# Substitutions in a nanobody against a DUF1653 domain-containing protein

The target is a DUF1653 domain-containing protein from Bacillota.

Target sequence: MDRELPRQDEIWRHFKNKLYRIVAIAQHTETGEQLVVYQAMYGDGGTYARPLDMFMSEVDRDKYPEVEQEYRFVRVE

Starting nanobody, numbered sequentially along the chain: QLQLVESGGGLVQAGGSMRLSCAASRNVRRVELGWHRQAPGKQRELVAKIQVGVIEYADSVKGRFTISRDNTKNTVYLQMNSLKVEDTAVYYCAAKDYAASQSYWGQGTQVTVSS

A model of the two together, with the target as the first chain:
């Protein structure tokens, strides 16, 4: 069973232990690609966008073999 | 508006322990809460912060200080053990609400560690 998509105002944790708030899922008007728009809940609080499939993807085990978290982002709130 | 009220500061001998508390005036479940300190003649520095289970400590206090929170009381705590004279400072409770882009500070509480 695939995971539920991010929804506005949820808090998600990156595998490097950084927290992000979901602002929206936006659609690229020219390509139709869905982007997750999210705000860093640390530092300057910047806003970022990432393709939905990349946001929902698994951790690259070849690059990060020590990481226990299966997915790059997991919902925590 | 978010109000922060610190308590628990005072005088303590080196090697001793002290617990600071900071009560928030509203729900702070997703708010970054933390403690900063400012010693005389120095800049204010982060001591510890906590947000949705993610905790960070300054290197100078790791292993000696513990931050925790009680969401039912909207309160954050700083347990300070093995205190040193260099821990002497005014300790400030701080909150950062990233969703609202707002920061809040308490009035500060003096911690004095005597040798």
């Amino acid at each position: 069973m695939d995971r539920e998509l991010p929804r506005q105002d949820e808090i998600w944790r990156h595998f490097k232990n950084k927290l992000y708030r979901i602002v929206a899922i936006a659609q690229h008007t020219e390509t139709g690609e869905q982007l997750v728009v999210y705000q860093a809940m640390y530092g300057d609080g910047g806003t970022y966008a990432r393709p939905l499939d990349m946001f929902m993807s698994e951790v690259d085990r070849d690059k990060y073999p020590e990481v226990e978290q299966e997915y790059r982002f997991v919902r925590v709130e | 508006q978010l109000q922060l009220v610190e308590s628990g500061g005072g005088l303590v001998q080196a090697g001793g322990s002290m617990r600071l508390s900071c009560a928030a005036s509203r729900n702070v479940r997703r708010v970054e809460l933390g403690w900063h300190r400012q010693a005389p003649g120095k800049q204010r520095e982060l001591v510890a912060k906590i947000q949705v289970g993610v905790i960070e400590y300054a290197d100078s206090v790791k292993g000696r200080f513990t931050i925790s929170r009680d969401n039912t009381k909207n309160t954050v705590y700083l347990q300070m053990n093995s205190l040193k004279v260099e821990d002497t400072a005014v300790y400030y409770c701080a909150a950062k609400d990233y969703a609202a882009s707002q920061s809040y500070w308490g009035q500060g509480t003096q911690v004095t560690v005597s040798s």

All structures and binding effects described here are computed predictions, not experimental observations.

## R30Y and Y98A

The variant combining R30Y and Y98A is expected to be a much weaker binder than the starting nanobody, which remains the parent sequence. In the parent, R30 in CDR1 forms a salt bridge with target D9, hydrogen-bonds to its backbone and lies against I11. Y98 in CDR3 rests on target M41, Y42 and G45, and hydrogen-bonds to Q39 and G43. The variant cannot be placed reliably on the target, and the effects of its substitutions cannot be separated.

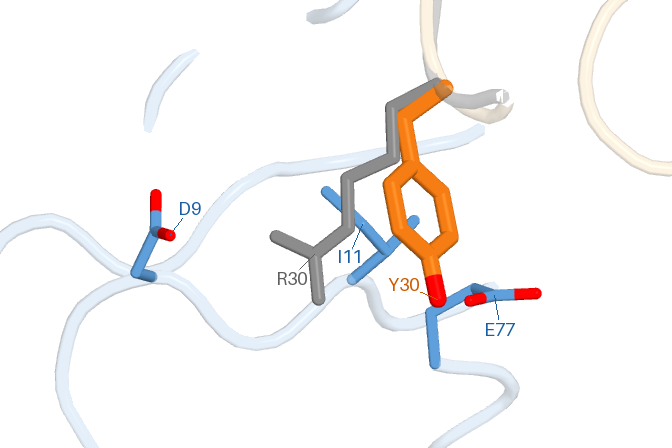
R30Y near target D9, I11 and E77, with the variant laid onto the parent's pose, the old side chain in gray, the new one in orange and target residues in blue. The close-ups each come from a single predicted structure, whose polar contacts are dashed; the text goes by what most predictions agree on, which may be fewer bonds.

## R30T and V52W

Pairing R30T with V52W is predicted to be strongly deleterious. V52 in CDR2 normally sits against target L19 and E77. Tryptophan may be too bulky there, and threonine lacks the reach and charge that R30 offers to target D9. With no dependable binding geometry for the variant, both explanations remain tentative.

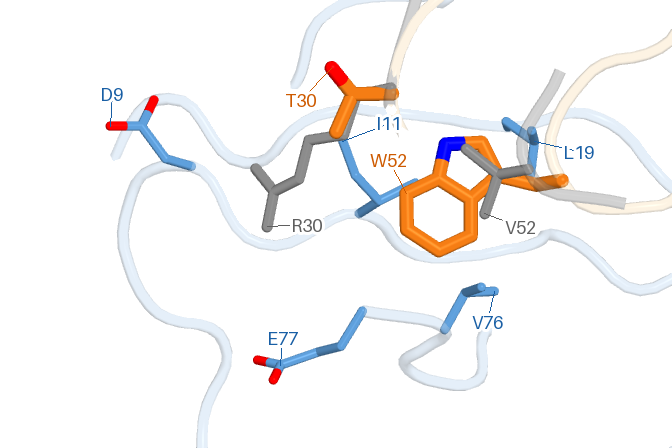
V52W and R30T with target D9, I11, L19, V76 and E77.

## E32Y

E32Y alone gives a weaker predicted binder. This CDR1 glutamate only grazes target M41, and the tyrosine variant has no well-defined placement. A rigid aromatic ring may be hard to accommodate, but the contacts do not explain the loss.

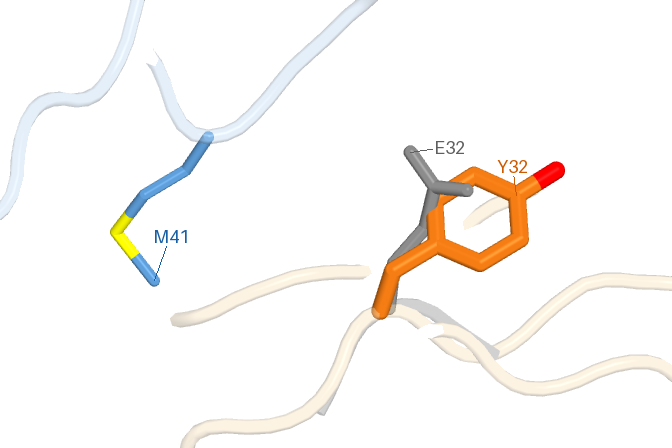
E32Y beside target M41.

## V52L

V52L is predicted to be beneficial, and this variant becomes the parent sequence. Valine contacts target L19 and E77, whereas leucine lies against I11 and L19. Its additional carbon probably helps it span these hydrophobic side chains on the target's strands and shield more nonpolar surface from water.

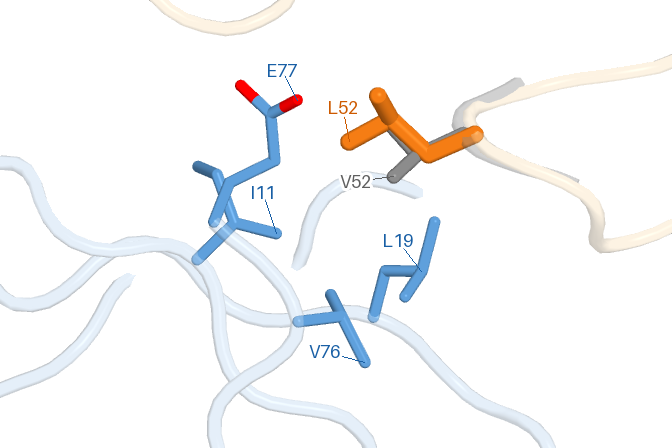
V52L with target I11, L19, V76 and E77.

## Q51L, G53D and S103D

With Q51L, G53D and S103D together, the nanobody is expected to be a stronger binder, and all three are carried forward. In CDR2, L51 keeps the glutamine's contact with target L19 and adds M41, matching a nonpolar side chain to nonpolar neighbors. D53 forms a salt bridge with target R13, where glycine had no lasting contact. Position 103 in CDR3 has no consistent partner before or after. The CDR2 changes are the likelier sources of the gain, although this variant isolates neither.

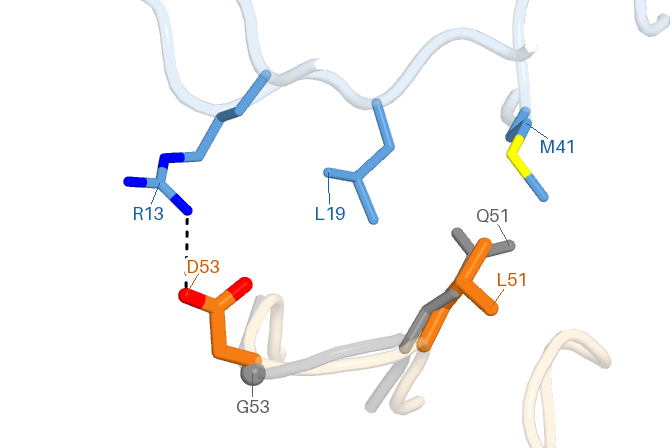
Q51L and G53D with target R13, L19 and M41.

## R30Y

On its own, R30Y is predicted to be deleterious. In the current parent sequence, R30 forms salt bridges with target D9 and E77 and a hydrogen bond to the D9 backbone. Tyrosine preserves the packing against target I11 and hydrogen-bonds to E77, but no longer engages D9. A neutral ring appears to suit these acidic surroundings less well than a flexible, positive side chain.

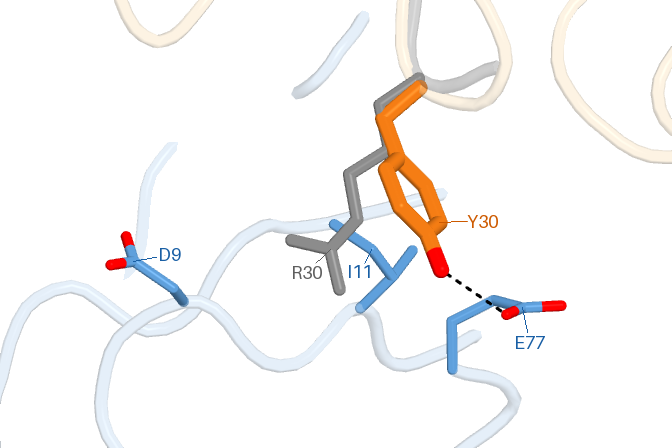
R30Y with target D9, I11 and E77.

## R30H and Y98K

A much weaker binder is expected when R30H accompanies Y98K. H30 touches target I11 and hydrogen-bonds to E77 but, like tyrosine, loses D9. K98 still hydrogen-bonds to the target's G43 backbone and lies along Y42, G43 and D44, yet gives up Q39, M41 and G45. Binder A99 also loses its contact with target R21. Disruption in both CDR1 and CDR3 plausibly accounts for the size of the drop.

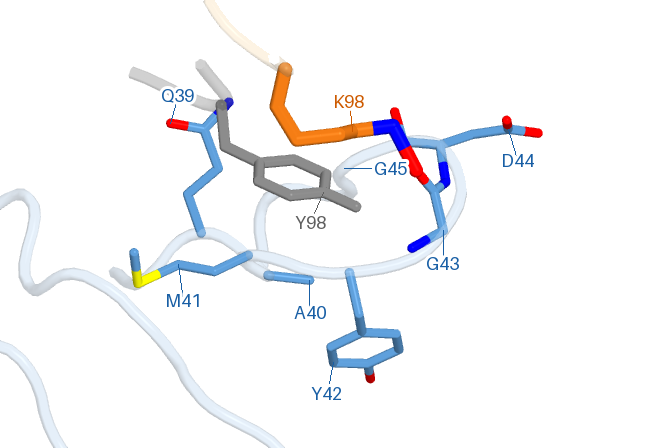
Y98K beside the target segment from Q39 to G45.

## Y98M

The Y98M variant is expected to be a weaker binder. The parent's tyrosine hydrogen-bonds through its own backbone to target Q39 and through its hydroxyl to the backbone of G43. Methionine lies against target M41, Y42 and D44 but makes neither bond, and binder A99 comes away from R21. Hydrophobic contact alone seems insufficient to seat CDR3 as tyrosine does.

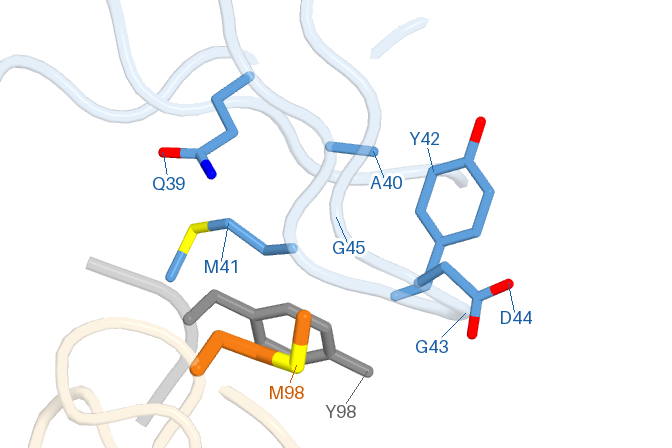
Y98M with target residues Q39 through G45.

## L52H

The predicted effect of L52H is deleterious. In the parent sequence, L52 now touches target I11, L19 and E77, while histidine retains only L19 and E77. Valine also misses I11 and also fares worse than leucine, which supports the inference that nonpolar contact with I11 is what makes leucine useful.

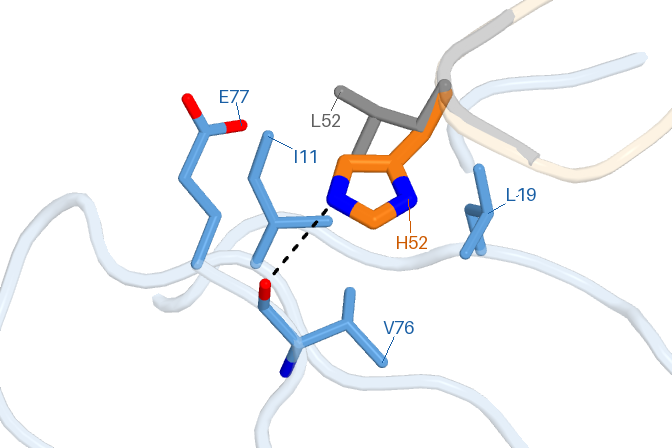
L52H with target I11, L19, V76 and E77.

## R29I, R30G and L52D

Together, R29I, R30G and L52D are predicted to be highly deleterious. No reliable complex emerges, so interpretation rests on the parent, where R29 in CDR1 pairs with target E77, and R30 with D9 and E77. The variant removes these positive charges and puts a carboxylate at a position facing target I11, L19 and E77. Lost attraction, poor burial of a charge and repulsion could all contribute.

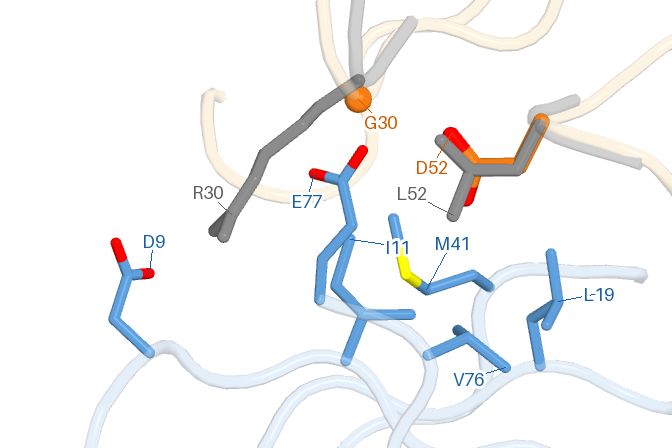
L52D and R30G, with the variant laid onto the parent's pose, near target D9, I11, L19, M41, V76 and E77.

## D53L and Y98M

Combining D53L with Y98M is expected to give a far weaker binder. L53 trades the salt bridge to target R13 for contact with V76. M98 touches target M41 and Y42 without the tyrosine's hydrogen bonds, and binder A99 again loses R21. The drop exceeds that for Y98M alone, suggesting that leucine at 53 adds a cost in this setting.

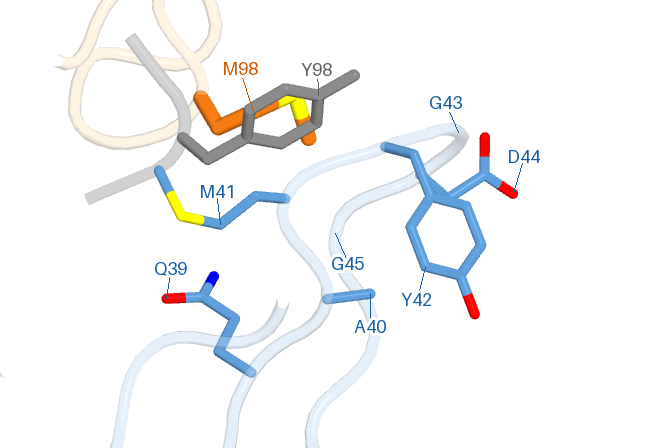
Y98M alongside the target's Q39 to G45 stretch.

## R29N and K96L

R29N with K96L is predicted to be strongly deleterious. Asparagine loses the salt bridge that R29 makes with target E77, and leucine loses the faint contact between K96 in CDR3 and target G43. Each substitution also removes a positive charge from a binder facing several acidic residues. The salt bridge is the most visible loss, but an effect of K96 on the shape of CDR3 cannot be excluded.

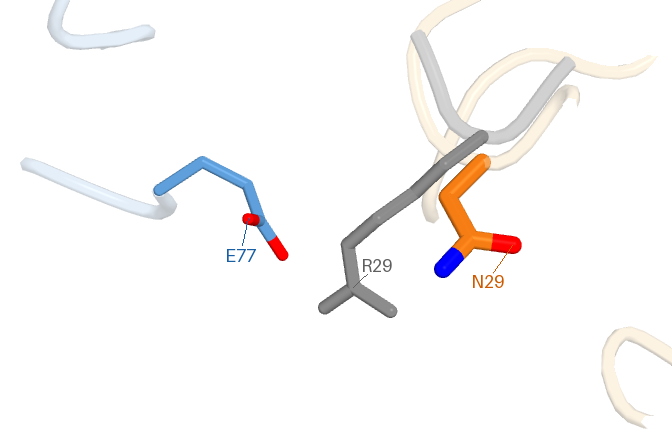
R29N beside target E77.

## D53N

D53N is predicted to be neutral, and the parent sequence keeps aspartate. Asparagine is similar in size but uncharged, and only brushes target R13, N17 and L19. The salt bridge to R13 therefore seems to add little, perhaps because the cost of stripping water from the charges offsets their attraction.

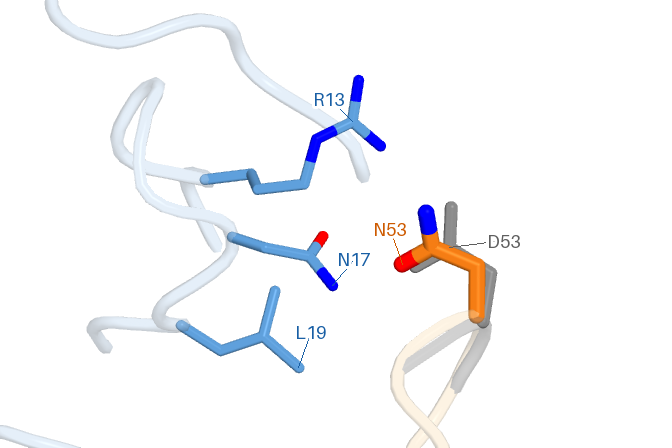
D53N with target R13, N17 and L19.

## Y98H

Y98H yields a weaker expected binder. Histidine keeps a ring against target M41 and Y42, but loses the G45 contact and the hydrogen bonds to Q39 and G43. Binder A99 also parts from target R21. The smaller ring probably cannot span the target loop as tyrosine does.

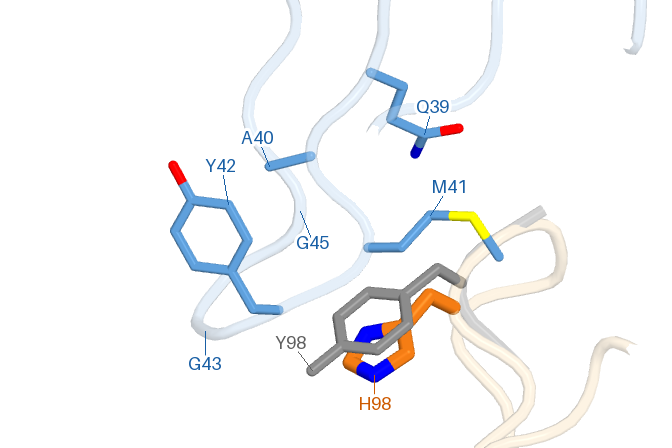
Y98H with target Q39, A40, M41, Y42, G43 and G45.

## L51I, Y98F and A99D

The combination of L51I, Y98F and A99D is predicted to be deleterious. I51 retains target L19 and M41. F98 preserves the tyrosine's packing and its backbone bond to target Q39, but has no hydroxyl to offer G43. D99 gains a salt bridge with target R21. The missing hydroxyl is a plausible cause, though the branching of isoleucine or the added negative charge may also matter. A new salt bridge does not guarantee a net gain.

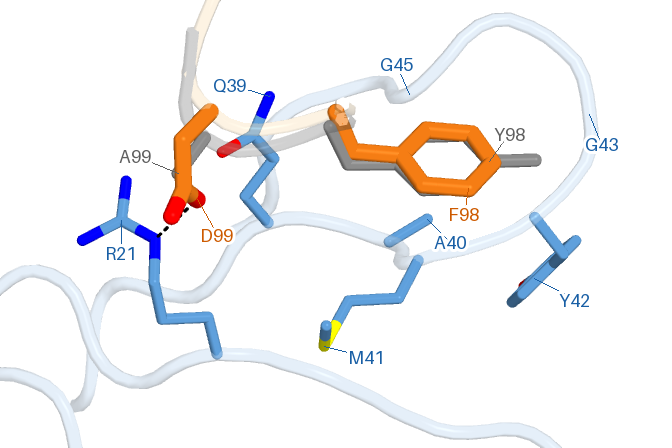
Y98F and A99D with target R21, Q39, M41, Y42, G43 and G45.

## R29I, L52D and Y98H

A variant carrying R29I, L52D and Y98H is expected to be a much weaker binder. Its position on the target is uncertain, so its contacts cannot be read. The replaced residues supply the parent with a salt bridge to target E77, packing against I11 and L19, and a hold on the M41 to G45 loop. Disturbing all these regions at once probably leaves too little to orient the nanobody.

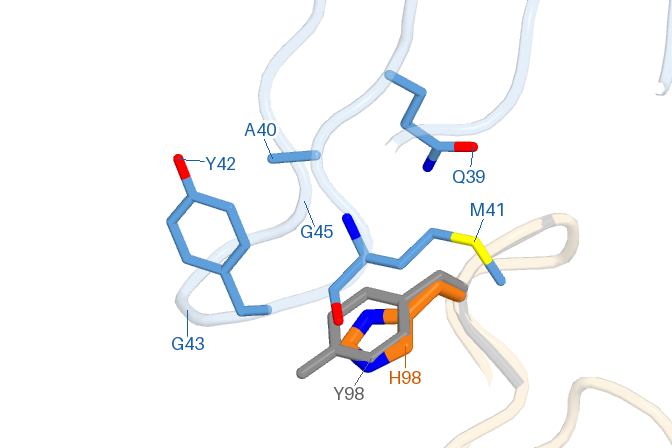
Y98H, with the variant laid onto the parent's pose, near target Q39, M41, Y42, G43 and G45.

## Y98G

Y98G is predicted to be severely deleterious. Glycine makes no persistent contact, and binder A99 loses target R21. New packing of binder D53 against target R13 and V76 does not compensate. Methionine and histidine, which still cover target M41 and Y42, cost less, so side-chain bulk here likely matters alongside hydrogen bonding. Glycine may also make CDR3 more flexible.

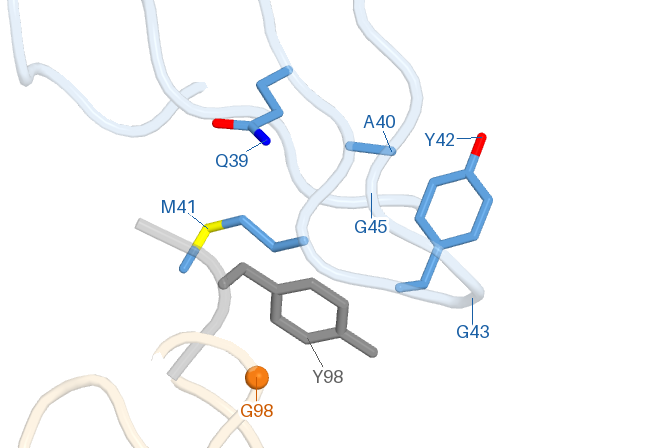
Y98G with target Q39, A40, M41, Y42, G43 and G45.

## E32M and A99K

E32M with A99K is expected to produce a stronger binder, and both enter the parent sequence. M32, like the glutamate it replaces, only skims target M41. K99 keeps the contact with target R21 and reaches D9, lying against it and forming a salt bridge. Meanwhile, binder R30 loses its salt bridges to target D9 and E77. The lysine's new contacts may explain the gain, but removing the negative charge at 32 could also help, and neither substitution is tested alone.

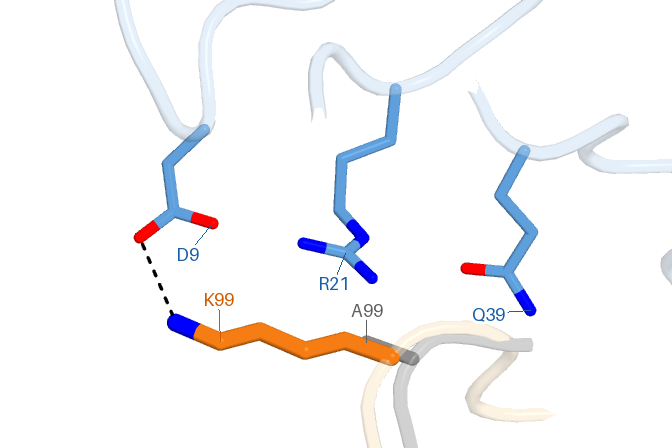
A99K with target D9, R21 and Q39.

## D103S

The reversion D103S is predicted to leave binding essentially unchanged, so D103 stays. Neither side chain engages the target consistently, suggesting that S103D contributes little to the earlier gain with Q51L and G53D.

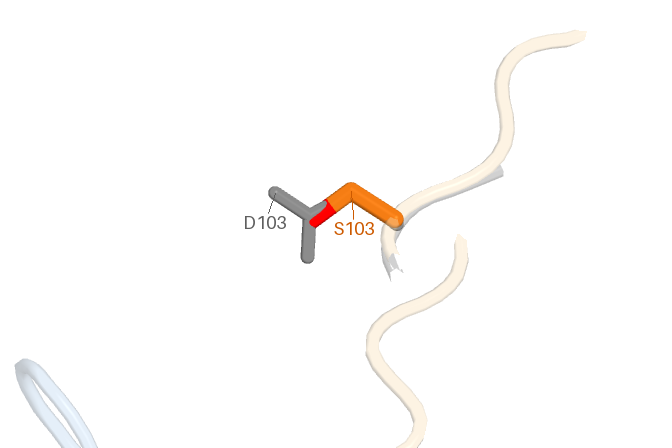
D103S, with no target residue close enough to be drawn.

## The resulting nanobody and what the target favors

The best design carries E32M, Q51L, V52L, G53D, A99K and S103D. It is expected to be a much stronger binder than the starting nanobody, although confidence in its modelled interface is moderate.

Final sequence: QLQLVESGGGLVQAGGSMRLSCAASRNVRRVMLGWHRQAPGKQRELVAKILLDVIEYADSVKGRFTISRDNTKNTVYLQMNSLKVEDTAVYYCAAKDYKASQDYWGQGTQVTVSS

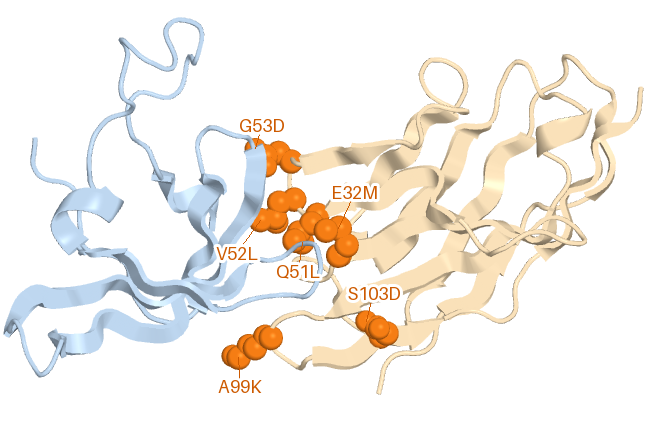
The whole final complex, with the target in pale blue, the binder in pale orange and side chains that differ from the start as orange spheres.

The predictions most clearly favor tyrosine at binder position 98. Its ring covers the target loop around M41 and Y42, its hydroxyl bonds to G43, and its backbone bonds to Q39. In CDR2 they favor an aliphatic surface, with L52 reaching target I11 and L19, L51 against L19 and M41, and the unvaried V54 beside N17 and L19.

Around the target's acidic D9 and E77, the favored designs carry long, positive side chains. Binder R29 pairs with E77, R30 holds the D9 backbone and lies against I11, and K99 pairs with D9. Of these, only R30 is supported by a single substitution. Position 53 accepts aspartate or asparagine, and position 103 aspartate or serine.

The predictions argue against replacing Y98, placing tyrosine at 30 or 32, and using a shorter or polar residue at 52. Less directly, the combined variants warn against stripping positive charge from CDR1, and against tryptophan at 52 or leucine at 53.